# Swaps in a nanobody against a VapC family toxin

A helix-borne tryptophan, with valine, leucine and methionine side chains nearby, marks this site on a VapC family toxin from a type II toxin-antitoxin system of Pseudomonadota. The binder is a 114-residue nanobody. All structures and binding outcomes here are computed predictions rather than laboratory measurements.

Target sequence: MLKMTSKAILDTHTFLWFVGGNKAELNQKNISDIEQYANNHSLYLSAISLWEISMLAKKGRITLEIPCLKWIDQAPQMPGLELVPLTPAIAVESAFLPGDFHGDPTDRMIVATARVIQATLITRDVKIINYGQQGYMQTAPL

Starting nanobody: QVQLVESGGGLVQVGGSLRLSCVVSGSSLSMKTIGWYRQAPGKRREMVADIGMFGILYYAGSVKGRFTISRDNAKKTSYLQMNNVKPEDTGVYYCRLSRTNDYWGQGTQVTVSS

Predicted complex (target, then binder):
């Protein structure tokens, strides 16, 4: 069993792959690890991810079976998942991230959320993985 | 024990329509992905369409715009509406229920003829 004393936060695409059952993007180990964080009530999602999902749906890059607002209301209520709002601390952290993080505003907010709540960010984003390798945060590459 | 039973397969002419059904017993559809895969002879089983948790939809590019996946959670049933079928749609169609583990039906044959 992996050490489960830390918190995990999903980036937007990882969350979508997980709830979509996308086994091409998430292997069995990835799914089991995420399930374990959820079972321990230590799985997180940034509220900024809800905005990103809404934009993807608006742009037609994902398709939802039900109206977007209804989906957005239901999905963060997945058992064991906690939605993290954009608090003042996270907002400030996103603007003042240490080092040279070359990410768009939503990446910065998700990274800042991970840093403030001291969670490992599960991601395939190379920019975020590189930032973590420099010691600024913990990442779990997919 | 989880069981998935497909029905609705058969012979259909090019350009025609067919509706497949998959009834699940021994599990609810809640918090799981339900979908349709297909396998032509000598080829790998490929995804056709999935409905993820909370209703995120995925389609293979080759069927997008022609096929529609849906479900009825109360009846524990998924449907695949196949419209404007092509010869390359021929194969055995399998229903899948998935989260950590996958459960598969035995499949239903779809044959597209000219």
């Amino acid at each position: 069993m992996l050490k489960m004393t830390s918190k995990a936060i999903l980036d937007t695409h990882t969350f979508l792959w997980f709830v979509g059952g996308n086994k091409a993007e998430l292997n069995q180990k990835n799914i089991s690890d995420i399930e374990q964080y959820a079972n321990n009530h230590s799985l997180y999602l940034s509220a900024i991810s809800l905005w990103e999902i809404s934009m993807l749906a608006k742009k037609g890059r994902i398709t939802l079976e039900i109206p977007c607002l209804k989906w957005i209301d239901q999905a963060p209520q997945m058992p064991g998942l906690e939605l993290v709002p954009l608090t003042p601390a996270i907002a400030v952290e996103s603007a003042f991230l240490p080092g040279d993080f070359h990410g768009d505003p939503t990446d910065r907010m998700i990274v800042a959320t991970a840093r403030v709540i001291q969670a490992t960010l599960i991601t395939r984003d190379v920019k975020i993985i590189n930032y973590g390798q420099q010691g600024y945060m913990q990442t779990a590459p997919l | 024990q989880v069981q998935l039973v497909e029905s609705g397969g058969g012979l259909v002419q090019v350009g025609g329509s067919l509706r497949l059904s998959c009834v699940v017993s021994g599990s609810s559809l809640s918090m799981k992905t339900i979908g349709w895969y297909r396998q032509a002879p000598g080829k790998r089983r490929e995804m056709v369409a999935d409905i993820g948790m909370f209703g995120i939809l995925y389609y293979a590019g080759s069927v997008k715009g022609r096929f529609t996946i849906s479900r009825d959670n109360a009846k524990k049933t998924s449907y695949l509406q196949m419209n404007n079928v092509k010869p390359e749609d021929t194969g055995v169609y399998y229903c899948r229920l998935s989260r950590t583990n996958d459960y598969w039906g035995q499949g239903t044959q779809v044959t597209v003829s000219s």

Numbering runs sequentially along each chain, not by an antibody scheme. The nanobody's CDR2 loop lies against the target's hydrophobic patch around Val19 and Trp71, while CDR3 reaches the target's charged Lys23 and Glu35. Each round makes one swap in the current lead, the best design so far, beginning with the starting nanobody.

## Round 1: F54E

Is F54E predicted to leave the target bound more firmly than the current lead does?

Result: No, less firmly. Binder Phe54, in CDR2, nestles among target Val19, Trp71, Gln74, Ala75 and Met78, and its backbone hydrogen-bonds to Trp71. The glutamate variant has no reliable modelled pose, but a charge probably suits this largely nonpolar pocket poorly.

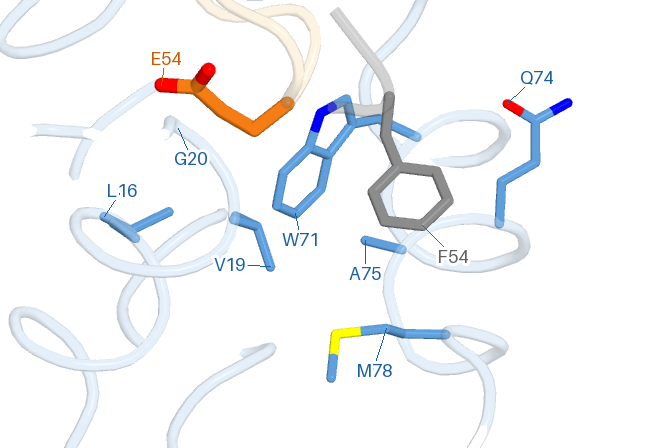
F54E, with the old side chain in gray, the new one in orange, and target residues including Val19, Trp71 and Met78 in blue. These views use one predicted model apiece and draw its polar contacts as dashes; the text goes by what most predictions agree on, which may be fewer bonds.

## Round 2: F54Y

True or false: the F54Y variant is predicted to bind less tightly than the current lead.

Result: True, far less tightly. Tyrosine keeps the ring that meets target Val19 and Trp71 and adds only a hydroxyl, yet the variant cannot be placed with confidence. The pocket may lack room or a partner for that polar tip.

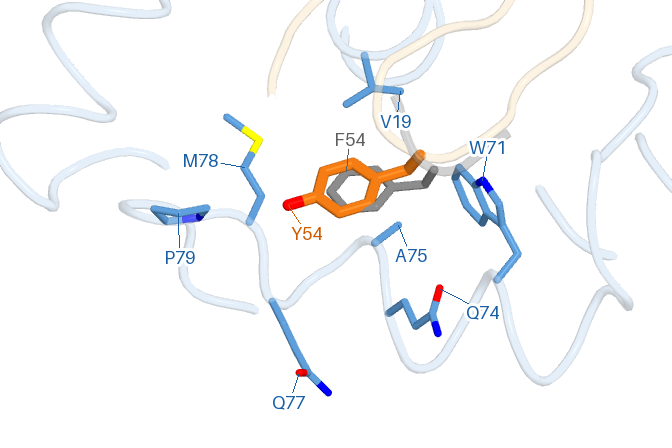
F54Y beside target Val19, Trp71, Ala75 and Met78.

## Round 3: G55N

Does the G55N variant gain or lose predicted affinity compared with the current lead?

Result: It loses a great deal. Binder Gly55, in CDR2, forms a backbone-to-backbone hydrogen bond with target Glu65. With asparagine, the binding arrangement is uncertain. Glycine's flexibility and lack of a side chain may be what let the backbones meet.

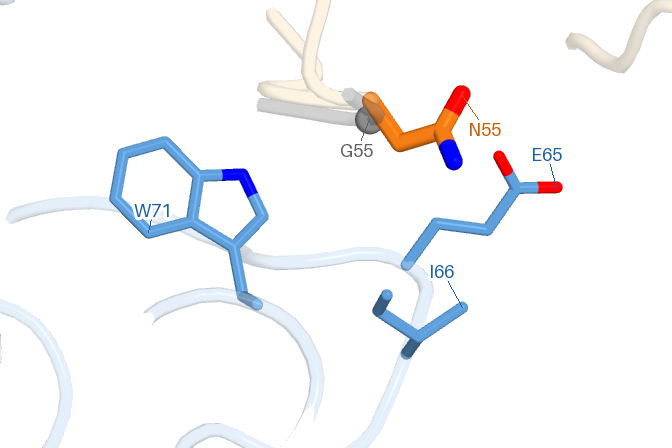
G55N with target Glu65, Ile66 and Trp71.

## Round 4: G52S

Compare the G52S variant with the current lead: which is expected to bind more tightly?

Result: The current lead, by a wide margin. Binder Gly52, in CDR2, only grazes target Val19 and Gly20, and the serine variant yields no dependable pose. Such faint contacts do not explain the loss, though even a small side chain might crowd the loop.

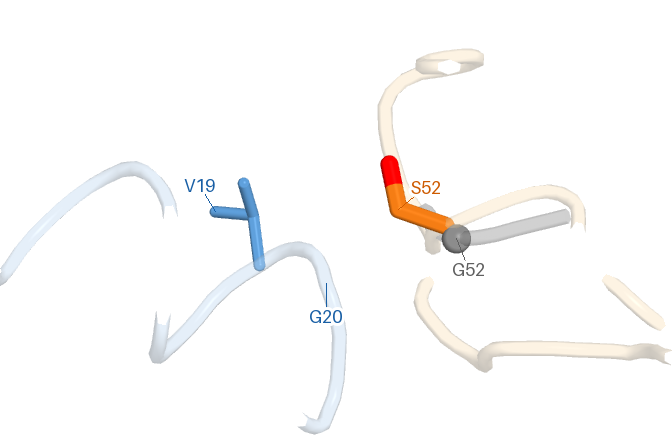
G52S near target Val19 and Gly20.

## Round 5: F54A

Does F54A sacrifice predicted binding strength?

Result: Yes, severely. Binder Phe54 spans the pocket between target Val19, Trp71 and Met78, whereas the alanine variant has no well-defined placement. A methyl group is nonpolar but presumably too small to fill that space.

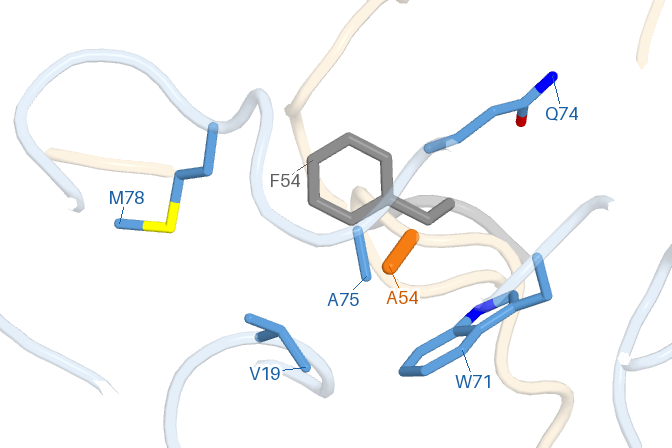
F54A amid target Val19, Trp71, Gln74, Ala75 and Met78.

## Round 6: T100V

Would you expect T100V to leave the target bound more firmly than the current lead does?

Result: No, about as firmly in the prediction, so the swap is not kept. Binder Thr100, in CDR3, hydrogen-bonds to target Lys23 and Gln28 through its backbone, and the similarly shaped valine does too. Valine adds packing against target Ile31 and Glu35, and binder Ile56 gains contact with target Trp71, but the extra contacts bring no clear benefit.

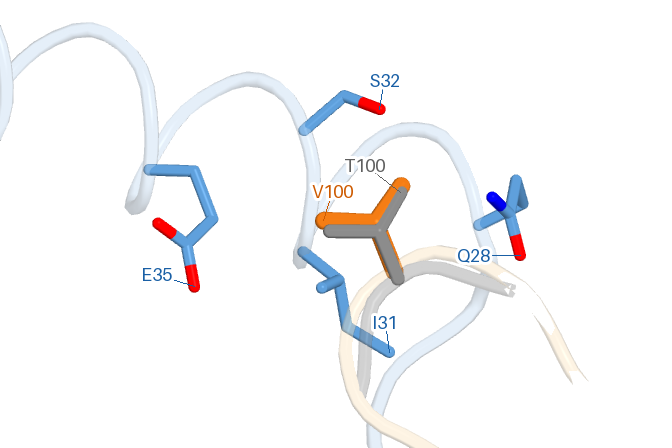
T100V with target Gln28, Ile31, Ser32 and Glu35.

## Round 7: L57Y

True or false: the L57Y variant has weaker modelled binding than the current lead.

Result: True, much weaker. Binder Leu57, in CDR2, lies along target Thr63, Leu64 and Glu65, with a hydrogen bond joining its backbone to that of Thr63. The tyrosine variant's contacts are unresolved, but a bulky ring could disturb this close pairing.

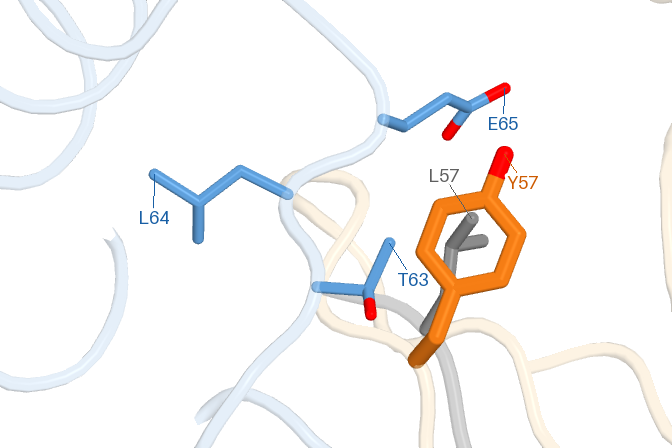
L57Y alongside target Thr63, Leu64 and Glu65.

## Round 8: I56M

Explain whether I56M gains or loses computed affinity relative to the current lead.

Result: It loses heavily. Binder Ile56, in CDR2, rests against target Val19, Ile62 and Leu64, and no convincing pose emerges with methionine. Both residues are hydrophobic, which suggests that isoleucine's compact, branched shape matters.

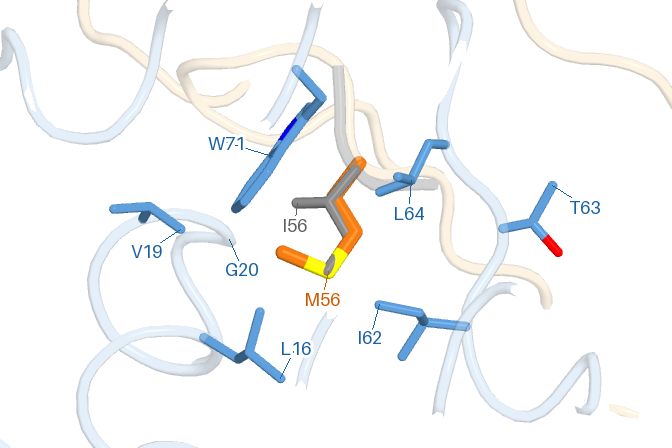
I56M among target Leu16, Val19, Ile62, Leu64 and Trp71.

## Round 9: M31K

Which is predicted to bind more tightly, the M31K variant or the current lead?

Result: The current lead, by far. Binder Met31, in CDR1, makes a nonpolar contact with target Met78. Where the lysine variant sits is unclear. Lysine is also long and flexible, but its charged end is probably unwelcome against a methionine.

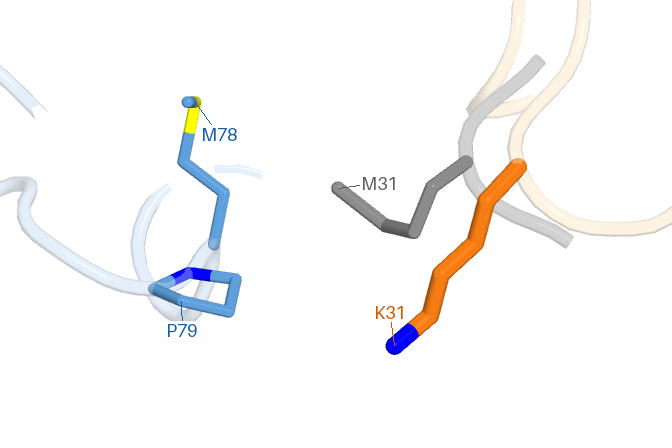
M31K next to target Met78 and Pro79.

## Round 10: G55V

Does G55V give up modelled binding strength?

Result: Yes, a large amount. The valine variant cannot be reliably positioned, so the fate of the backbone bond between binder Gly55 and target Glu65 is unknown. Polar asparagine and nonpolar valine both fare badly, pointing to a constraint of space or backbone shape.

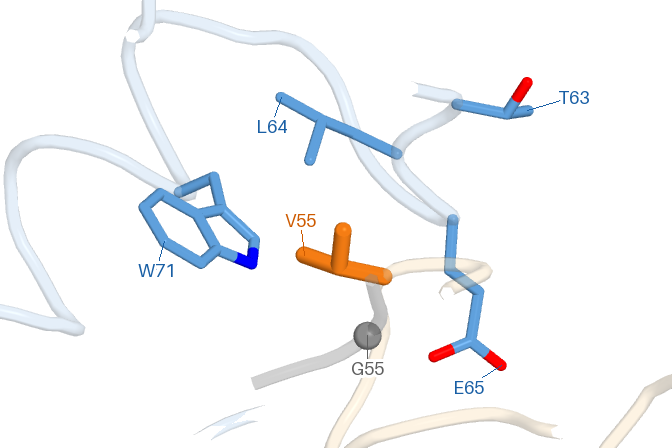
G55V laid onto the current lead's pose, with target Thr63, Leu64, Glu65 and Trp71.

## Round 11: M53I

Is the target expected to be held more firmly with M53I than by the current lead?

Result: No, far less firmly. Binder Met53, in CDR2, presses against target Phe18 and Val19 and shares a backbone hydrogen bond with Val19. Isoleucine gives no trustworthy pose. Its branch near the backbone may not fit where slender methionine does.

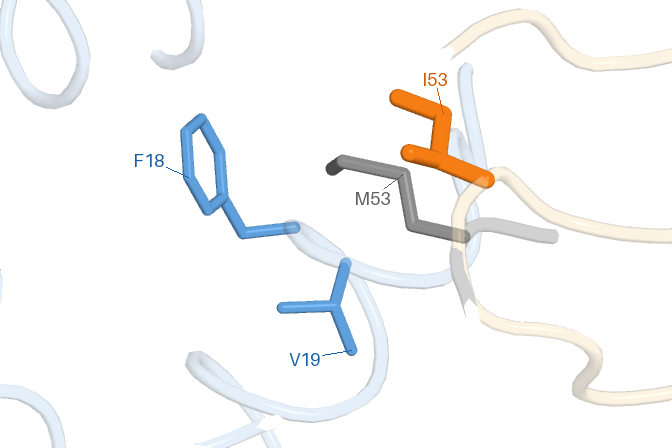
M53I beside target Phe18 and Val19.

## Round 12: M31V

True or false: the M31V variant is computed to bind less tightly than the current lead.

Result: True, though the loss is smaller than with lysine. Binder Met31 reaches target Met78, while the valine variant's placement is in doubt. Valine preserves the nonpolar character but may be too short.

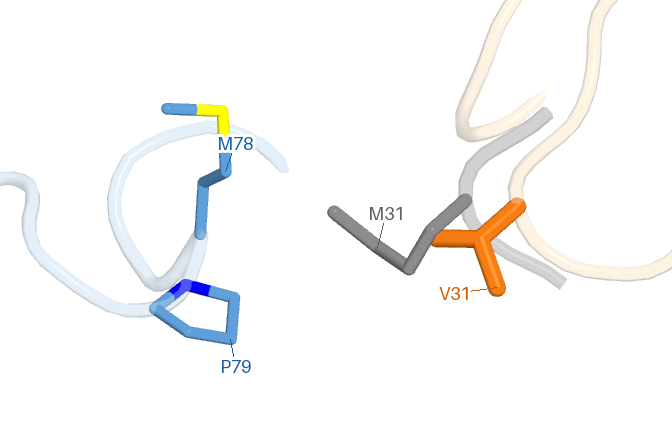
M31V near target Met78 and Pro79.

## Round 13: F54G

Against the current lead, does the F54G variant gain or lose predicted affinity?

Result: It loses a great deal. Glycine removes the whole side chain that sits among target Val19, Trp71 and Met78, and no clear binding mode remains. As with alanine, an unfilled pocket is the likely cause.

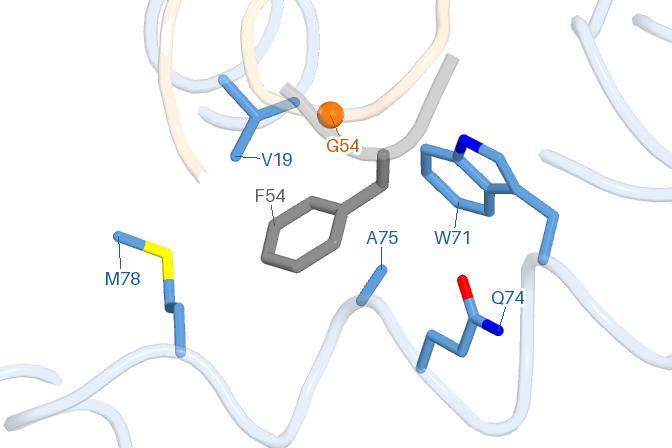
F54G with target Val19, Trp71, Gln74, Ala75 and Met78.

## Round 14: I56S

Compare the I56S variant with the current lead: which has the tighter modelled binding?

Result: The current lead, by a long way. Binder Ile56 meets target Val19, Ile62 and Leu64, but the serine variant's contacts cannot be established. Small, polar serine seems a poor match for those greasy neighbours.

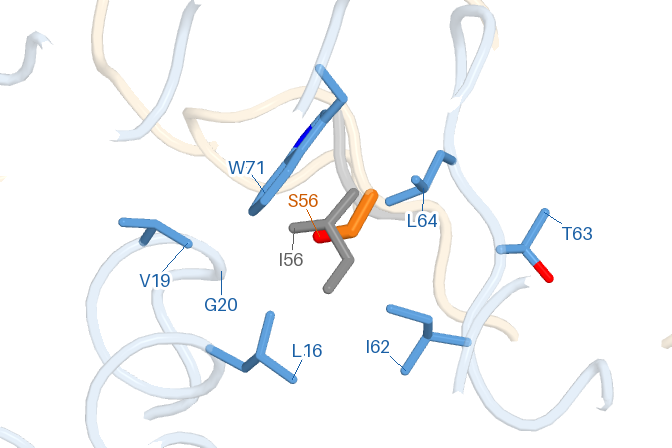
I56S laid onto the current lead's pose, with target Val19, Ile62, Leu64 and Trp71.

## Round 15: S98G

Does S98G sacrifice predicted binding strength?

Result: No, predicted strength improves, and this variant becomes the current lead. Binder Ser98, in CDR3, only brushes target Lys23, and glycine makes no lasting target contact. Elsewhere, binder Ile56 gains packing against target Trp71, while binder Arg96 comes close to target Lys23, a normally unfavorable meeting of positive charges. Glycine may let CDR3 settle differently, but the contacts alone do not explain the gain.

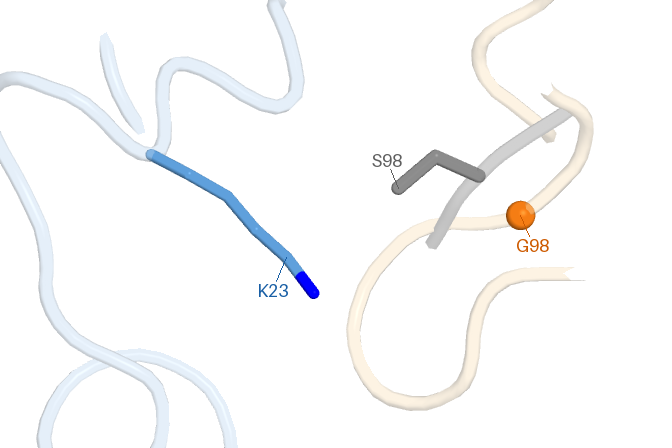
S98G near target Lys23.

## Round 16: Y58G

Is Y58G predicted to leave the target bound more firmly than the current lead, which now carries S98G?

Result: No, less firmly. Binder Tyr58, in CDR2, hydrogen-bonds to the backbone of target Leu16 and leans on target Gly20. Glycine keeps neither contact, and binder Arg96 also loses a hydrogen bond to the backbone of target Gly21. That second change suggests glycine may loosen the surrounding structure.

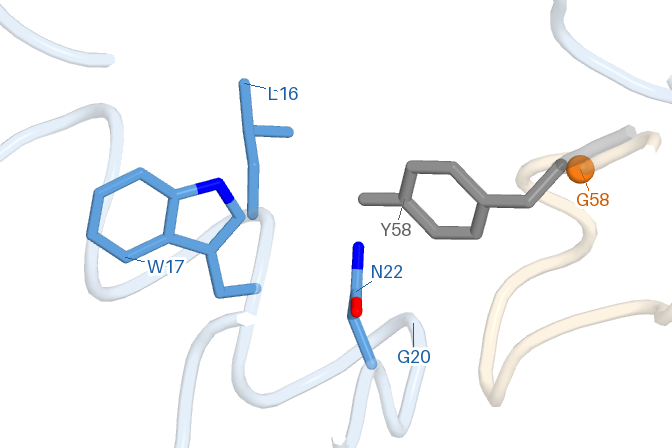
Y58G with target Leu16, Trp17, Gly20 and Asn22.

## Round 17: Y58T

True or false: the Y58T variant is predicted to bind less tightly than the current lead.

Result: False; it is predicted to bind more tightly and becomes the current lead. Like glycine, threonine gives up the contacts with target Leu16 and Gly20 and forms no steady new ones, so those contacts appear dispensable. The gain has no direct contact explanation, though threonine favors extended backbones and may support the strand where glycine cannot.

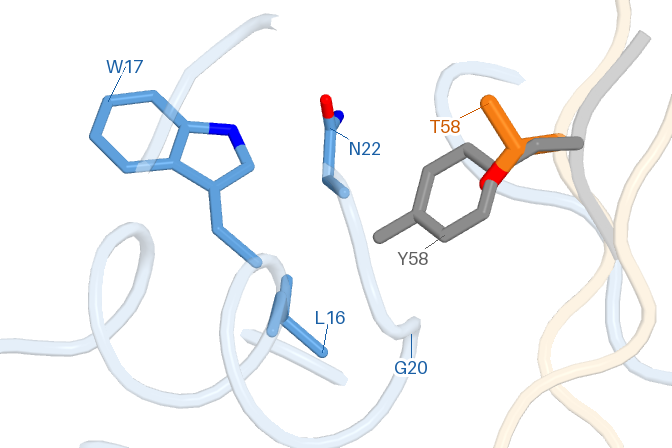
Y58T with target Leu16, Trp17, Gly20 and Asn22.

## The final design: S98G/Y58T

The best design overall carries S98G/Y58T. It is predicted to bind far better than the starting nanobody, with moderate confidence in the modelled interface.

Final nanobody: QVQLVESGGGLVQVGGSLRLSCVVSGSSLSMKTIGWYRQAPGKRREMVADIGMFGILTYAGSVKGRFTISRDNAKKTSYLQMNNVKPEDTGVYYCRLGRTNDYWGQGTQVTVSS

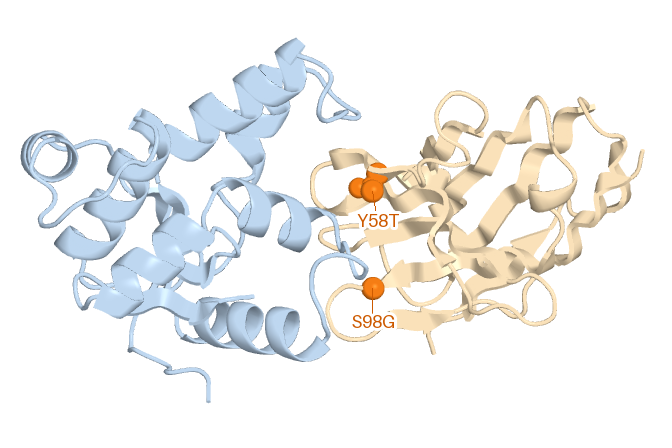
The whole final complex, with the target in pale blue, the binder in pale orange and the S98G/Y58T changes as orange spheres.

## What this target wants from a binder

The predictions favor a closely fitted, hydrophobic CDR2. Binder Phe54 fills the pocket by target Val19, Trp71 and Met78, unbranched binder Met53 covers target Phe18 and Val19, and branched binder Ile56 meets target Leu16, Val19, Leu64 and Trp71. Binder Met53, Gly55 and Leu57 pair their backbones with target Val19, Glu65 and Thr63, respectively. In CDR1, position 31 prefers a long nonpolar side chain.

Around this core, binder Arg71, Arg99 and Asp102 form modelled salt bridges with target Glu65, Glu35 and Lys23, respectively, although no swap tests them. Binder position 100 accepts threonine or valine. The predicted gains come from glycine at 98 and threonine at 58, neither of which steadily touches the target.

On the binder, the predictions argue against shrinking or adding polarity to positions 31, 54 and 56, changing the branching at 53 or 56, adding side chains at 52 or 55, and placing tyrosine at 57 or glycine at 58.